Substitutions in an antibody Fv against a DUF1971 protein

The target is a DUF1971 domain-containing protein from Alphaproteobacteria, and the sequence used may be just one domain of it. The site takes in its N-terminal segment, a short helix, the following loop and part of a strand near the C-terminus.

Target sequence: MFDAATLPAALRADHSLKAGTWGLIQVLEGEVRLTYSDPHMTTVLKPGTPGRIGPQQVHFVEPLGPMKMRVEFYDRPPDG

Starting Fv: VH: EVQLVQSGAEVKKPGSSVKVSCKASGGSLRNAADSWVRQAPGQGLEWMGVIMPLFDITDYAQKFQGRVTITADESTSTAYMELSSLRSEDTAVYYCARIDLKLEDGAFKYWGQGTLVTVSS VL: NFMLTQPHSVSESPGKTVTISCTRSSGSITTKYVQWYQQRPGSAPTTVIYRNSNRASGVPDRFSGSIDSSSNSASLTISGLKTEDEADYYCQSNDDTSDYAVFGGGTKLTVL

The two are predicted to dock like this:
């Protein structure tokens, strides 16, 4: 669980998940910008609009003001 | 309840390396940000670096860049800190300290008991 | 990077109130949360206050934390001082743009 002050700085710069790991970014409050590097794409996440991260997919996140988010990790593609 | 148990005290010669372990019971390394913090005799706390295994992230204080390596073994729930090219000023108690990334608090909630590393000729 | 400056020592009588300051040298104290840790001789630090003003589990309500943006500082206040409160106290915050944890220099509290 992260807010804008507790979100690790390393997640605000290009990073990726290990092979075999999927991520699901759930925004509980506010808005978070998710940027993928290849292909380059940017989307705004908010409650009801989760962000999906595949294995080794380079990305980063940016809080767009006060927010709360969590990241869920899976060993296969999540359906949600 | 998480407990962090560190390896025992070590006496080292200048120029050598030390590797201190920090084994967690009752908690997952996967959700941890494990930092290493040292305290020279009679001095304050000094942050050395962090590992976040979930994100495959390590980061080091600039003072230790090139001399410190922090690793983790998720299968044994153990983090390691290795400091190379030891000098007498590296004599300190070395702590592992954990932030639980699932919680909102962002504090070093769990501390190991400390490992005294003495560097002397 | 910035520094967190604490007084080297403070002292006060049992039953009285003491305040330990923690001043940030550059950038705003409000950008990142401030934590406070207590360390008794020979022991590892333990959390007293997290996220500026929240008490850790088991910490008496006579311990409180606050932020003063006008002086760019955090404060730990201990009322109803007891001899068991004698310890070193450290404030801590994070750098604005990195995952570096920054500790204050520490304050020795004597209850006399």
């Amino acid at each position: 669980m992260f807010d804008a002050a507790t979100l690790p700085a390393a997640l605000r710069a290009d990073h990726s998940l290990k092979a075999g790991t999927w991520g699901l970014i759930q925004v509980l409050e506010g808005e978070v910008r998710l940027t993928y590097s290849d292909p380059h794409m940017t989307t705004v996440l908010k409650p009801g609009t989760p962000g999906r991260i595949g294995p080794q997919q380079v990305h980063f996140v940016e809080p767009l003001g006060p927010m709360k988010m969590r990241v869920e990790f899976y060993d296969r593609p999540p359906d949600g | 309840e998480v407990q962090l148990v560190q390896s025992g005290a070590e006496v080292k010669k200048p120029g050598s390396s030390v590797k201190v372990s920090c084994k967690a019971s009752g908690g997952s390394l996967r959700n941890a940000a494990d930092s290493w913090v040292r305290q020279a005799p009679g001095q304050g706390l000094e942050w050395m670096g962090v590992i976040m295994p979930l994100f495959d992230i390590t980061d080091y204080a600039q003072k230790f860049q090139g001399r410190v390596t922090i690793t983790a073994d998720e299968s044994t729930s153990t983090a390691y800190m290795e400091l190379s090219s030891l000098r007498s000023e590296d004599t300190a108690v070395y702590y592992c300290a954990r932030i639980d990334l699932k919680l909102e608090d962002g504090a070093f909630k769990y501390w190991g008991q400390g490992t005294l590393v003495t560097v002397s000729s | 990077n910035f520094m967190l400056t604490q007084p080297h020592s403070v002292s006060e009588s049992p039953g009285k109130t003491v305040t330990i300051s923690c001043t940030r040298s550059s950038g705003s104290i409000t950008t990142k949360y401030v934590q406070w840790y207590q360390q008794r001789p020979g022991s590892a630090p333990t959390t007293v206050i997290y996220r500026n003003s929240n008490r850790a589990s088991g910490v008496p309500d006579r311990f409180s934390g606050s932020i003063d943006s006008s002086s760019n500082s955090a404060s730990l206040t201990i009322s109803g001082l007891k001899t068991e409160d004698e310890a070193d106290y450290y404030c801590q915050s994070n750098d604005d743009t990195s995952d570096y944890a920054v500790f204050g220099g520490g304050t020795k509290l004597t209850v006399l």

All structures and binding changes here are computed predictions, not experimental observations. Numbering runs sequentially along each chain; antibody residues are marked heavy or light, and unmarked residues belong to the target. Each mutant is built on and compared with the incumbent, the best design so far.

The first mutant combines heavy Leu101Trp with light Lys32Arg/Asp99Trp. Heavy Leu101 rests on Phe2 and shares a backbone hydrogen bond with Met1, while light Lys32 lies near Arg12. Light Asp99, in CDR-L3, touches Pro8 and Ala9 and hydrogen bonds to the backbone of Ala9 and Ala10. Predicted binding is far weaker, with no reliable pose. Aspartate suits the exposed amides at the start of a helix, so its loss is one plausible cause.

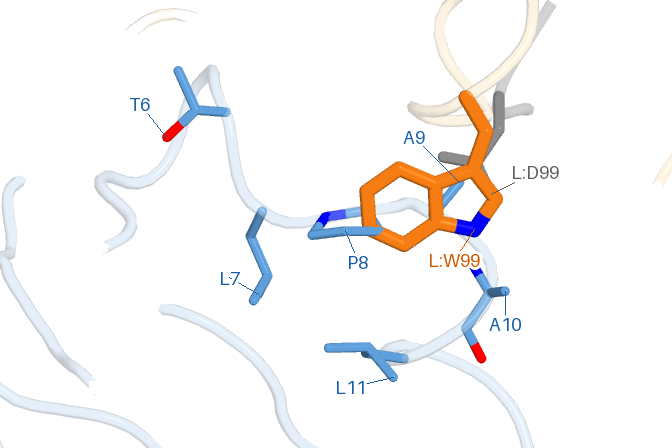
Light Asp99Trp overlaid on the incumbent's pose near target Pro8, Ala9 and Ala10, with the old side chain gray, the new one orange and target residues blue. These views use one predicted model apiece and draw its polar contacts as dashes; the description keeps to bonds found in a majority of the models.

Next, heavy Leu54Gly comes with light Tyr33Leu/Ser98Pro. Heavy Leu54 contacts Phe73, light Tyr33 lies across Asp3, Ala5 and Thr6 and hydrogen bonds to Asp3, and light Ser98 grazes Ala9. Predicted affinity decreases sharply, and the complex cannot be placed confidently. Removing two packing side chains probably hurts, though the proline could also distort its loop.

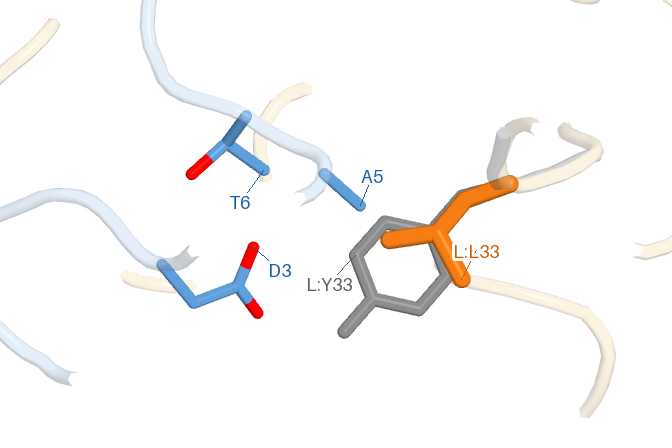
Light Tyr33Leu overlaid on the incumbent's pose, with target Asp3, Ala5 and Thr6.

Heavy Met52Asp changes a CDR-H2 residue that sits against Pro8. This alone is predicted to impair binding severely. There is no dependable pose, but a carboxylate would likely shed water at a cost that a nonpolar proline ring cannot repay.

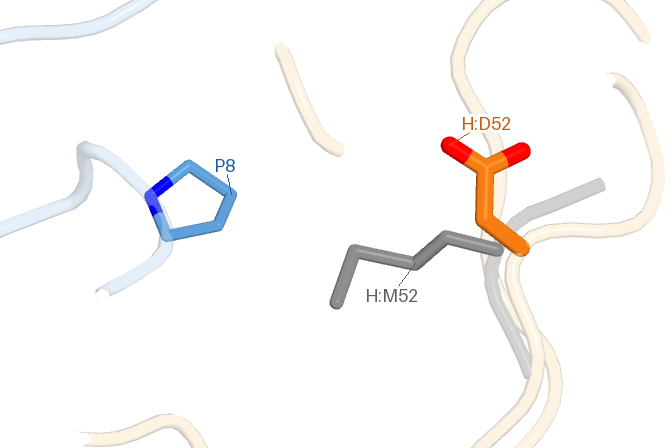
Heavy Met52Asp overlaid on the incumbent's pose beside target Pro8.

In the same loop, heavy Leu54Ile/Phe55Ile replaces two residues touching Phe73, the second also reaching Leu11. The mutant is predicted to bind far more tightly and becomes the incumbent. Heavy Ile54 keeps Phe73, adds Thr21 and makes a backbone hydrogen bond with Lys18, while heavy Ile55 meets Leu11 and His15. The branched pair may seat the loop better, though their contributions cannot be separated.

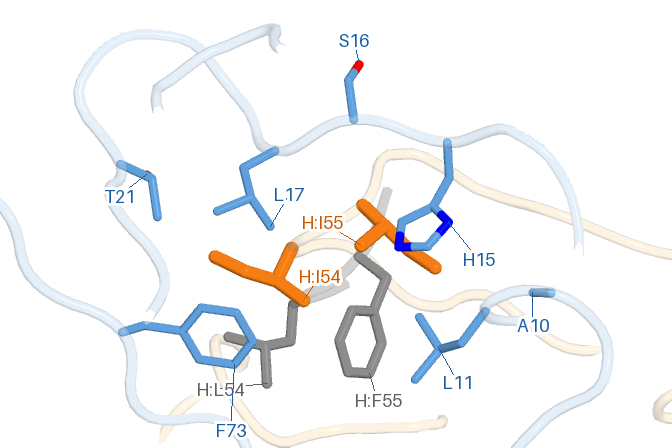
Heavy Leu54Ile/Phe55Ile among target Leu11, His15, Thr21 and Phe73.

Heavy Leu103Thr with light Asp99Ser alters a marginal contact with Met1 and the aspartate at the helix start. Predicted binding is much weaker, and no trustworthy pose emerges. Serine may be too short, and lack the charge, to hold the Ala9 and Ala10 amides, although the heavy substitution could contribute.

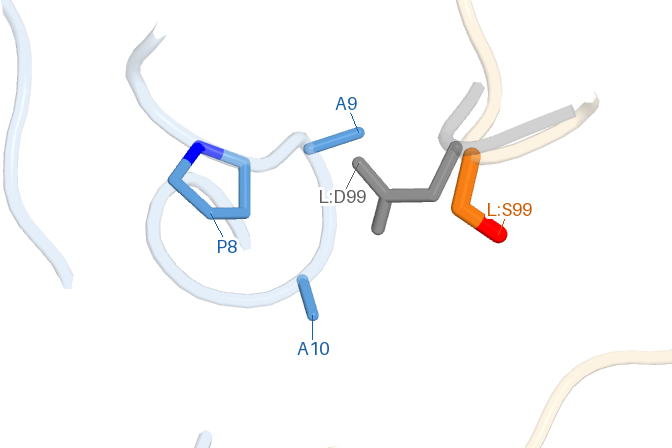
Light Asp99Ser overlaid on the incumbent's pose, with target Pro8, Ala9 and Ala10.

Heavy Pro53Trp replaces a residue that only brushes Lys18. Predicted affinity increases, and the substitution is carried forward. The indole lies against Lys18, whose salt bridge moves from heavy Glu74 to heavy Asp56, and heavy Ile57 picks up Ala10. Covering the lysine's aliphatic stem may explain the gain.

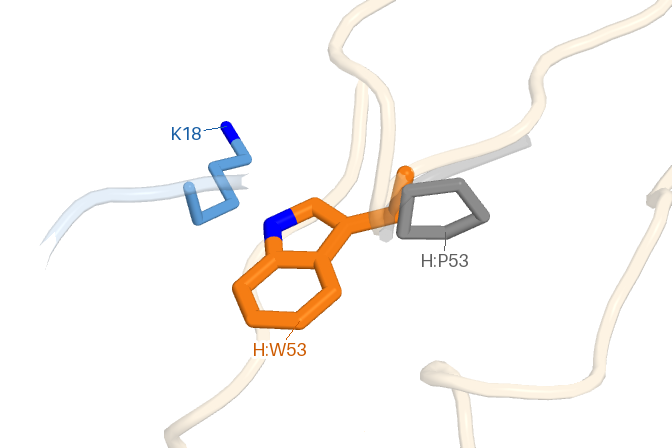
Heavy Pro53Trp beside target Lys18.

Heavy Trp53Pro/Ile55Tyr/Glu104Gly then changes that tryptophan, the isoleucine on Leu11 and His15, and a CDR-H3 glutamate resting on Met1. Together these are predicted to improve binding, giving a new incumbent. Heavy Tyr55 spans Leu11, His15, Leu17 and Phe73, and the backbones of heavy Gly104 and heavy Leu103 hydrogen bond to Thr6 and Met1, respectively. The restored proline hardly reaches Lys18, which pairs with heavy Glu74 again. Broader aromatic packing and a closer CDR-H3 backbone probably outweigh the lost indole.

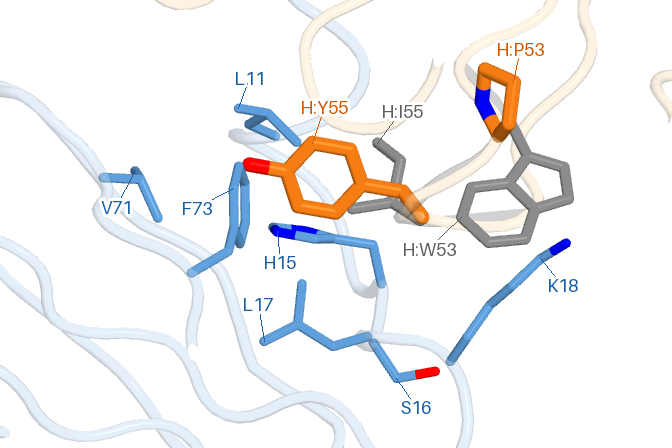
Heavy Trp53Pro/Ile55Tyr with target Leu11, His15, Leu17, Lys18 and Phe73.

Heavy Gly104Val with light Asp99Phe replaces the glycine bonded to Thr6 and the aspartate bonded to Ala9 and Ala10. The pair is predicted to diminish binding greatly. The valine touches Met1 and Asp3, and the phenylalanine only Pro8. Both positions lose their hydrogen bonds, for which nonpolar contact seems a poor exchange.

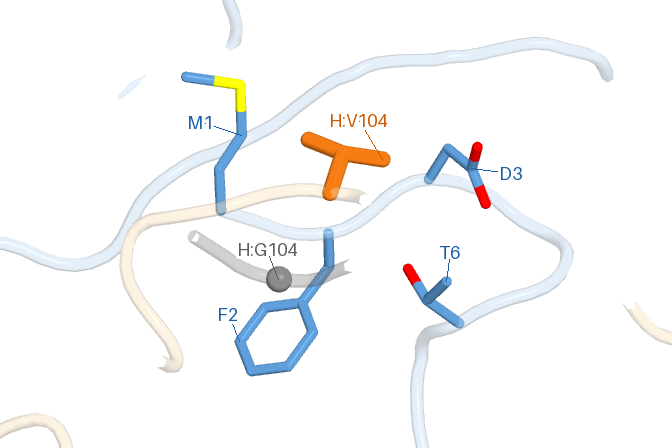
Heavy Gly104Val with target Met1, Phe2, Asp3 and Thr6.

Heavy Gly104Asp changes only the glycine at Thr6. Predicted binding is weaker. The aspartate leans on Met1, the Thr6 bond disappears, and Met1 trades backbone bonds with heavy Lys102 and heavy Leu103 for one with heavy Leu101. A side chain here appears to shift how the loop meets the N-terminus.

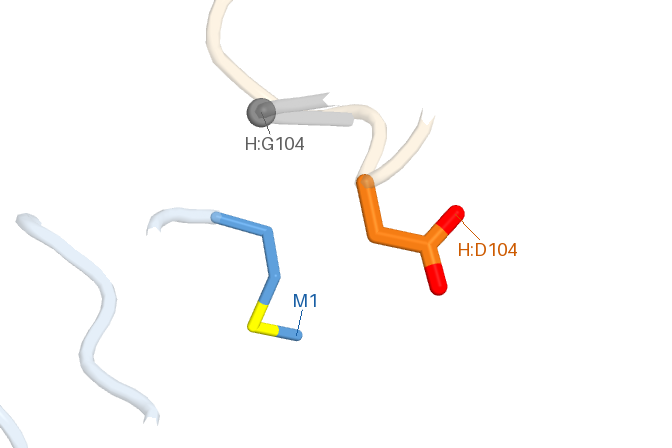
Heavy Gly104Asp near target Met1, with the incumbent overlaid on the mutant's pose.

Heavy Ile54Gly removes the side chain lying on Thr21 and Phe73. This mutant is predicted to bind more weakly. Glycine only skims Leu17, Lys18 and Phe73, and the backbone bond to Lys18 is gone, suggesting that the isoleucine both buries surface and positions the main chain.

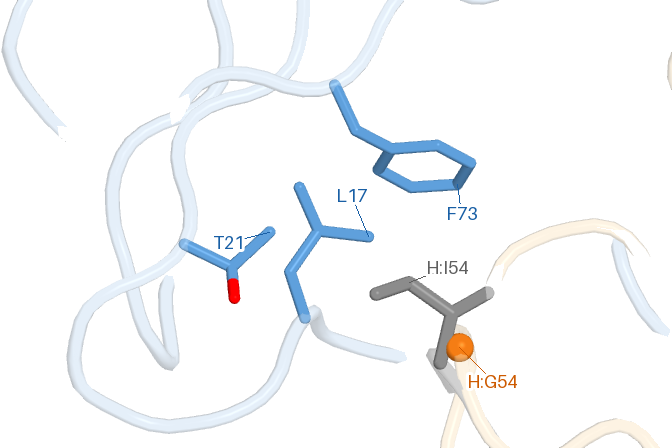
Heavy Ile54Gly with target Leu17, Thr21 and Phe73.

Heavy Pro53Gln/Leu103Trp changes the proline near Lys18 and the leucine whose backbone bonds to Met1. Predicted affinity decreases. The glutamine gains contact with Lys18, but the tryptophan scarcely reaches Met1 and loses the hydrogen bond, which seems the likelier cause.

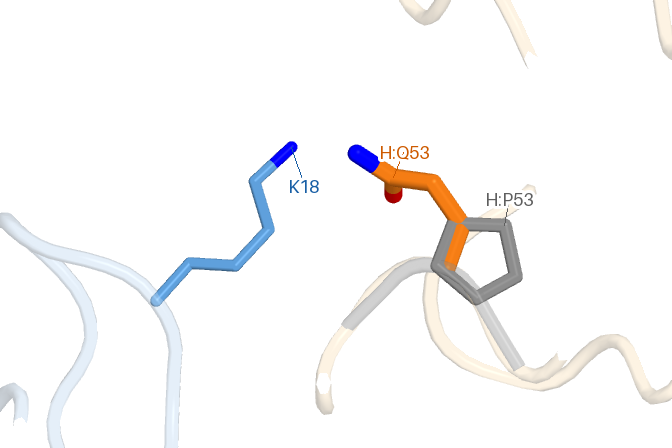
Heavy Pro53Gln beside target Lys18.

In heavy Asp56Val/Lys102Glu, the outgoing aspartate touches Lys18 and the lysine has a backbone bond to Met1. Predicted binding is about the same, so the incumbent stays. Both new residues keep those contacts, which may explain the tolerance. The salt bridge from heavy Arg30 to Asp75 and the bond from heavy Leu103 to Met1 go without evident net cost.

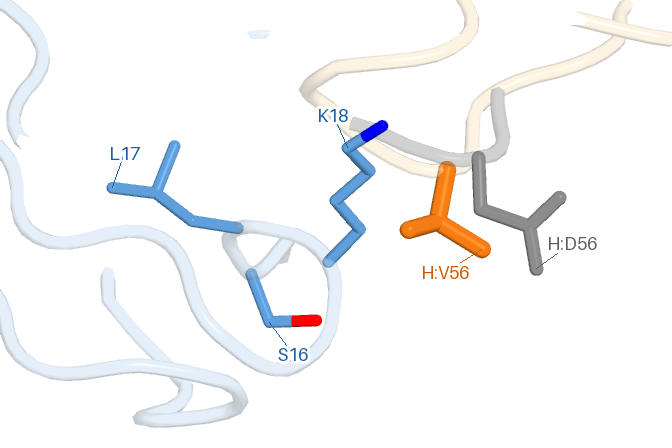
Heavy Asp56Val with target Ser16, Leu17 and Lys18.

Heavy Asp105Leu replaces a residue in glancing contact with Met1 and Thr6. It is predicted to impair binding. The leucine reaches Pro8 and makes its own backbone bond to Thr6, but heavy Leu103 and heavy Gly104 lose their bonds to Met1 and Thr6. With both gains and losses, the contacts do not clearly explain the result.

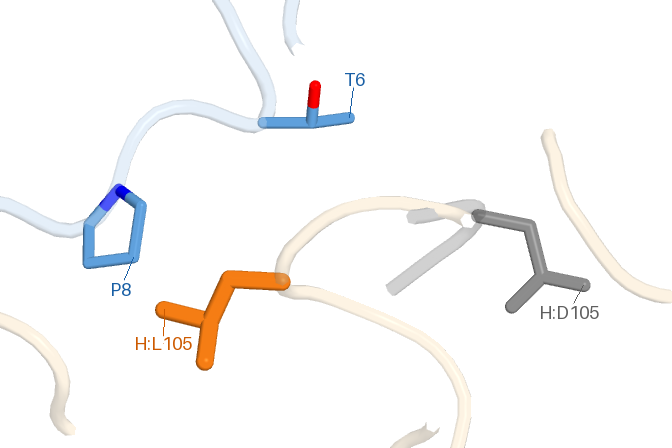
Heavy Asp105Leu near target Thr6 and Pro8, with the incumbent overlaid on the mutant's pose.

Heavy Ile54Asn/Tyr55Gln puts amides in place of the pair covering Leu11, His15, Leu17, Thr21 and Phe73. Weaker binding is predicted. The backbone bond to Lys18 survives, but of the pair's packing only His15 remains. This largely hydrophobic patch apparently needs nonpolar or aromatic cover.

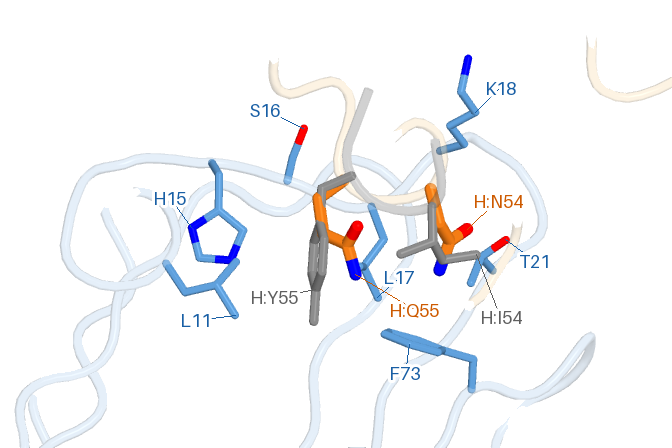
Heavy Ile54Asn/Tyr55Gln among target Leu11, His15, Leu17, Thr21 and Phe73.

Heavy Lys102Glu/Gly104Asp alters two residues whose backbones bond to Met1 and Thr6. Predicted affinity decreases. Both bonds are lost, and the new aspartate sits against Met1, close to Asp3. Charge repulsion may contribute, although heavy Gly104Asp was already unfavorable alone.

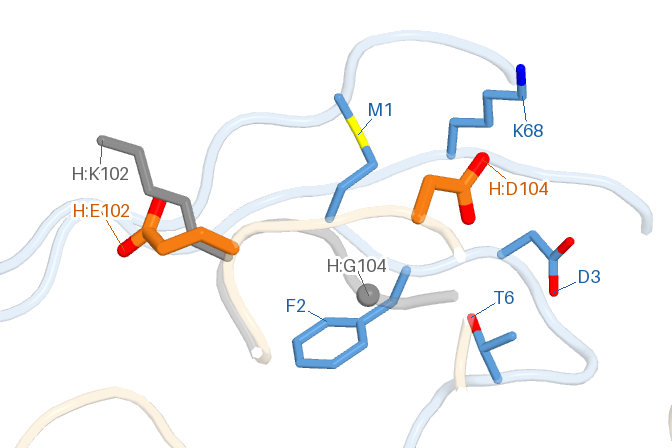
Heavy Lys102Glu/Gly104Asp with target Met1, Asp3, Thr6 and Lys68.

Heavy Pro53Glu replaces the proline at the edge of Lys18. Predicted binding is essentially unchanged, and the substitution is not kept. The glutamate lies along Lys18 and forms a salt bridge, perhaps adding little because heavy Glu74 already pairs with that lysine.

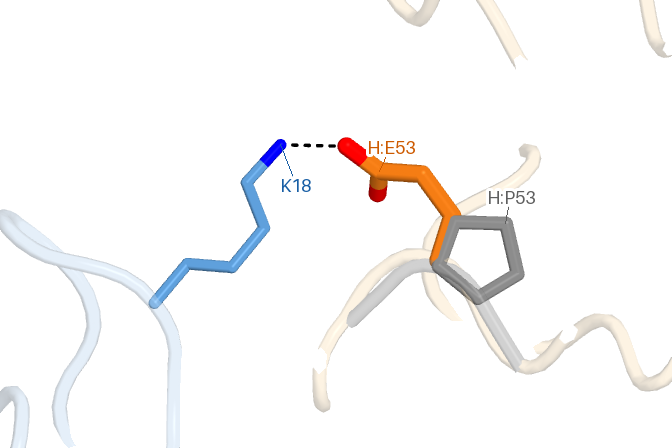
Heavy Pro53Glu beside target Lys18.

The best design of the series is the seventh mutant, which differs from the start by heavy Leu54Ile/Phe55Tyr/Glu104Gly. It is predicted to bind far more tightly than the start, with a confidently modelled interface.

Final Fv: VH: EVQLVQSGAEVKKPGSSVKVSCKASGGSLRNAADSWVRQAPGQGLEWMGVIMPIYDITDYAQKFQGRVTITADESTSTAYMELSSLRSEDTAVYYCARIDLKLGDGAFKYWGQGTLVTVSS VL: NFMLTQPHSVSESPGKTVTISCTRSSGSITTKYVQWYQQRPGSAPTTVIYRNSNRASGVPDRFSGSIDSSSNSASLTISGLKTEDEADYYCQSNDDTSDYAVFGGGTKLTVL

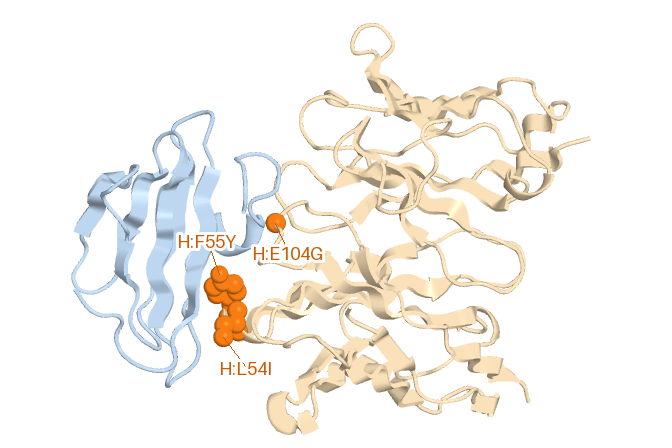
The final complex, with the target pale blue, the antibody pale orange and side chains that differ from the start as orange spheres.

The predictions favor a hydrophobic CDR-H2 against this target: methionine at heavy 52 on Pro8, isoleucine at heavy 54 on Thr21 and Phe73, and tyrosine at heavy 55 across Leu11, His15, Leu17 and Phe73. In CDR-H3 they favor backbone hydrogen bonds to Met1 and Thr6, with glycine at heavy 104. Light Asp99 at the helix start and light Tyr33 on Asp3 look worth keeping, though neither was changed alone. Heavy 53 and heavy 56, around Lys18, are more permissive, and tryptophan at heavy 53 helps in the one background where it was introduced.

The predictions disfavor aspartate at heavy 52, glycine at heavy 54, a pair of amides on the hydrophobic patch, and acidic or bulky substitutions that displace CDR-H3 backbone bonds at heavy 103 to 105, even when they add a contact of their own.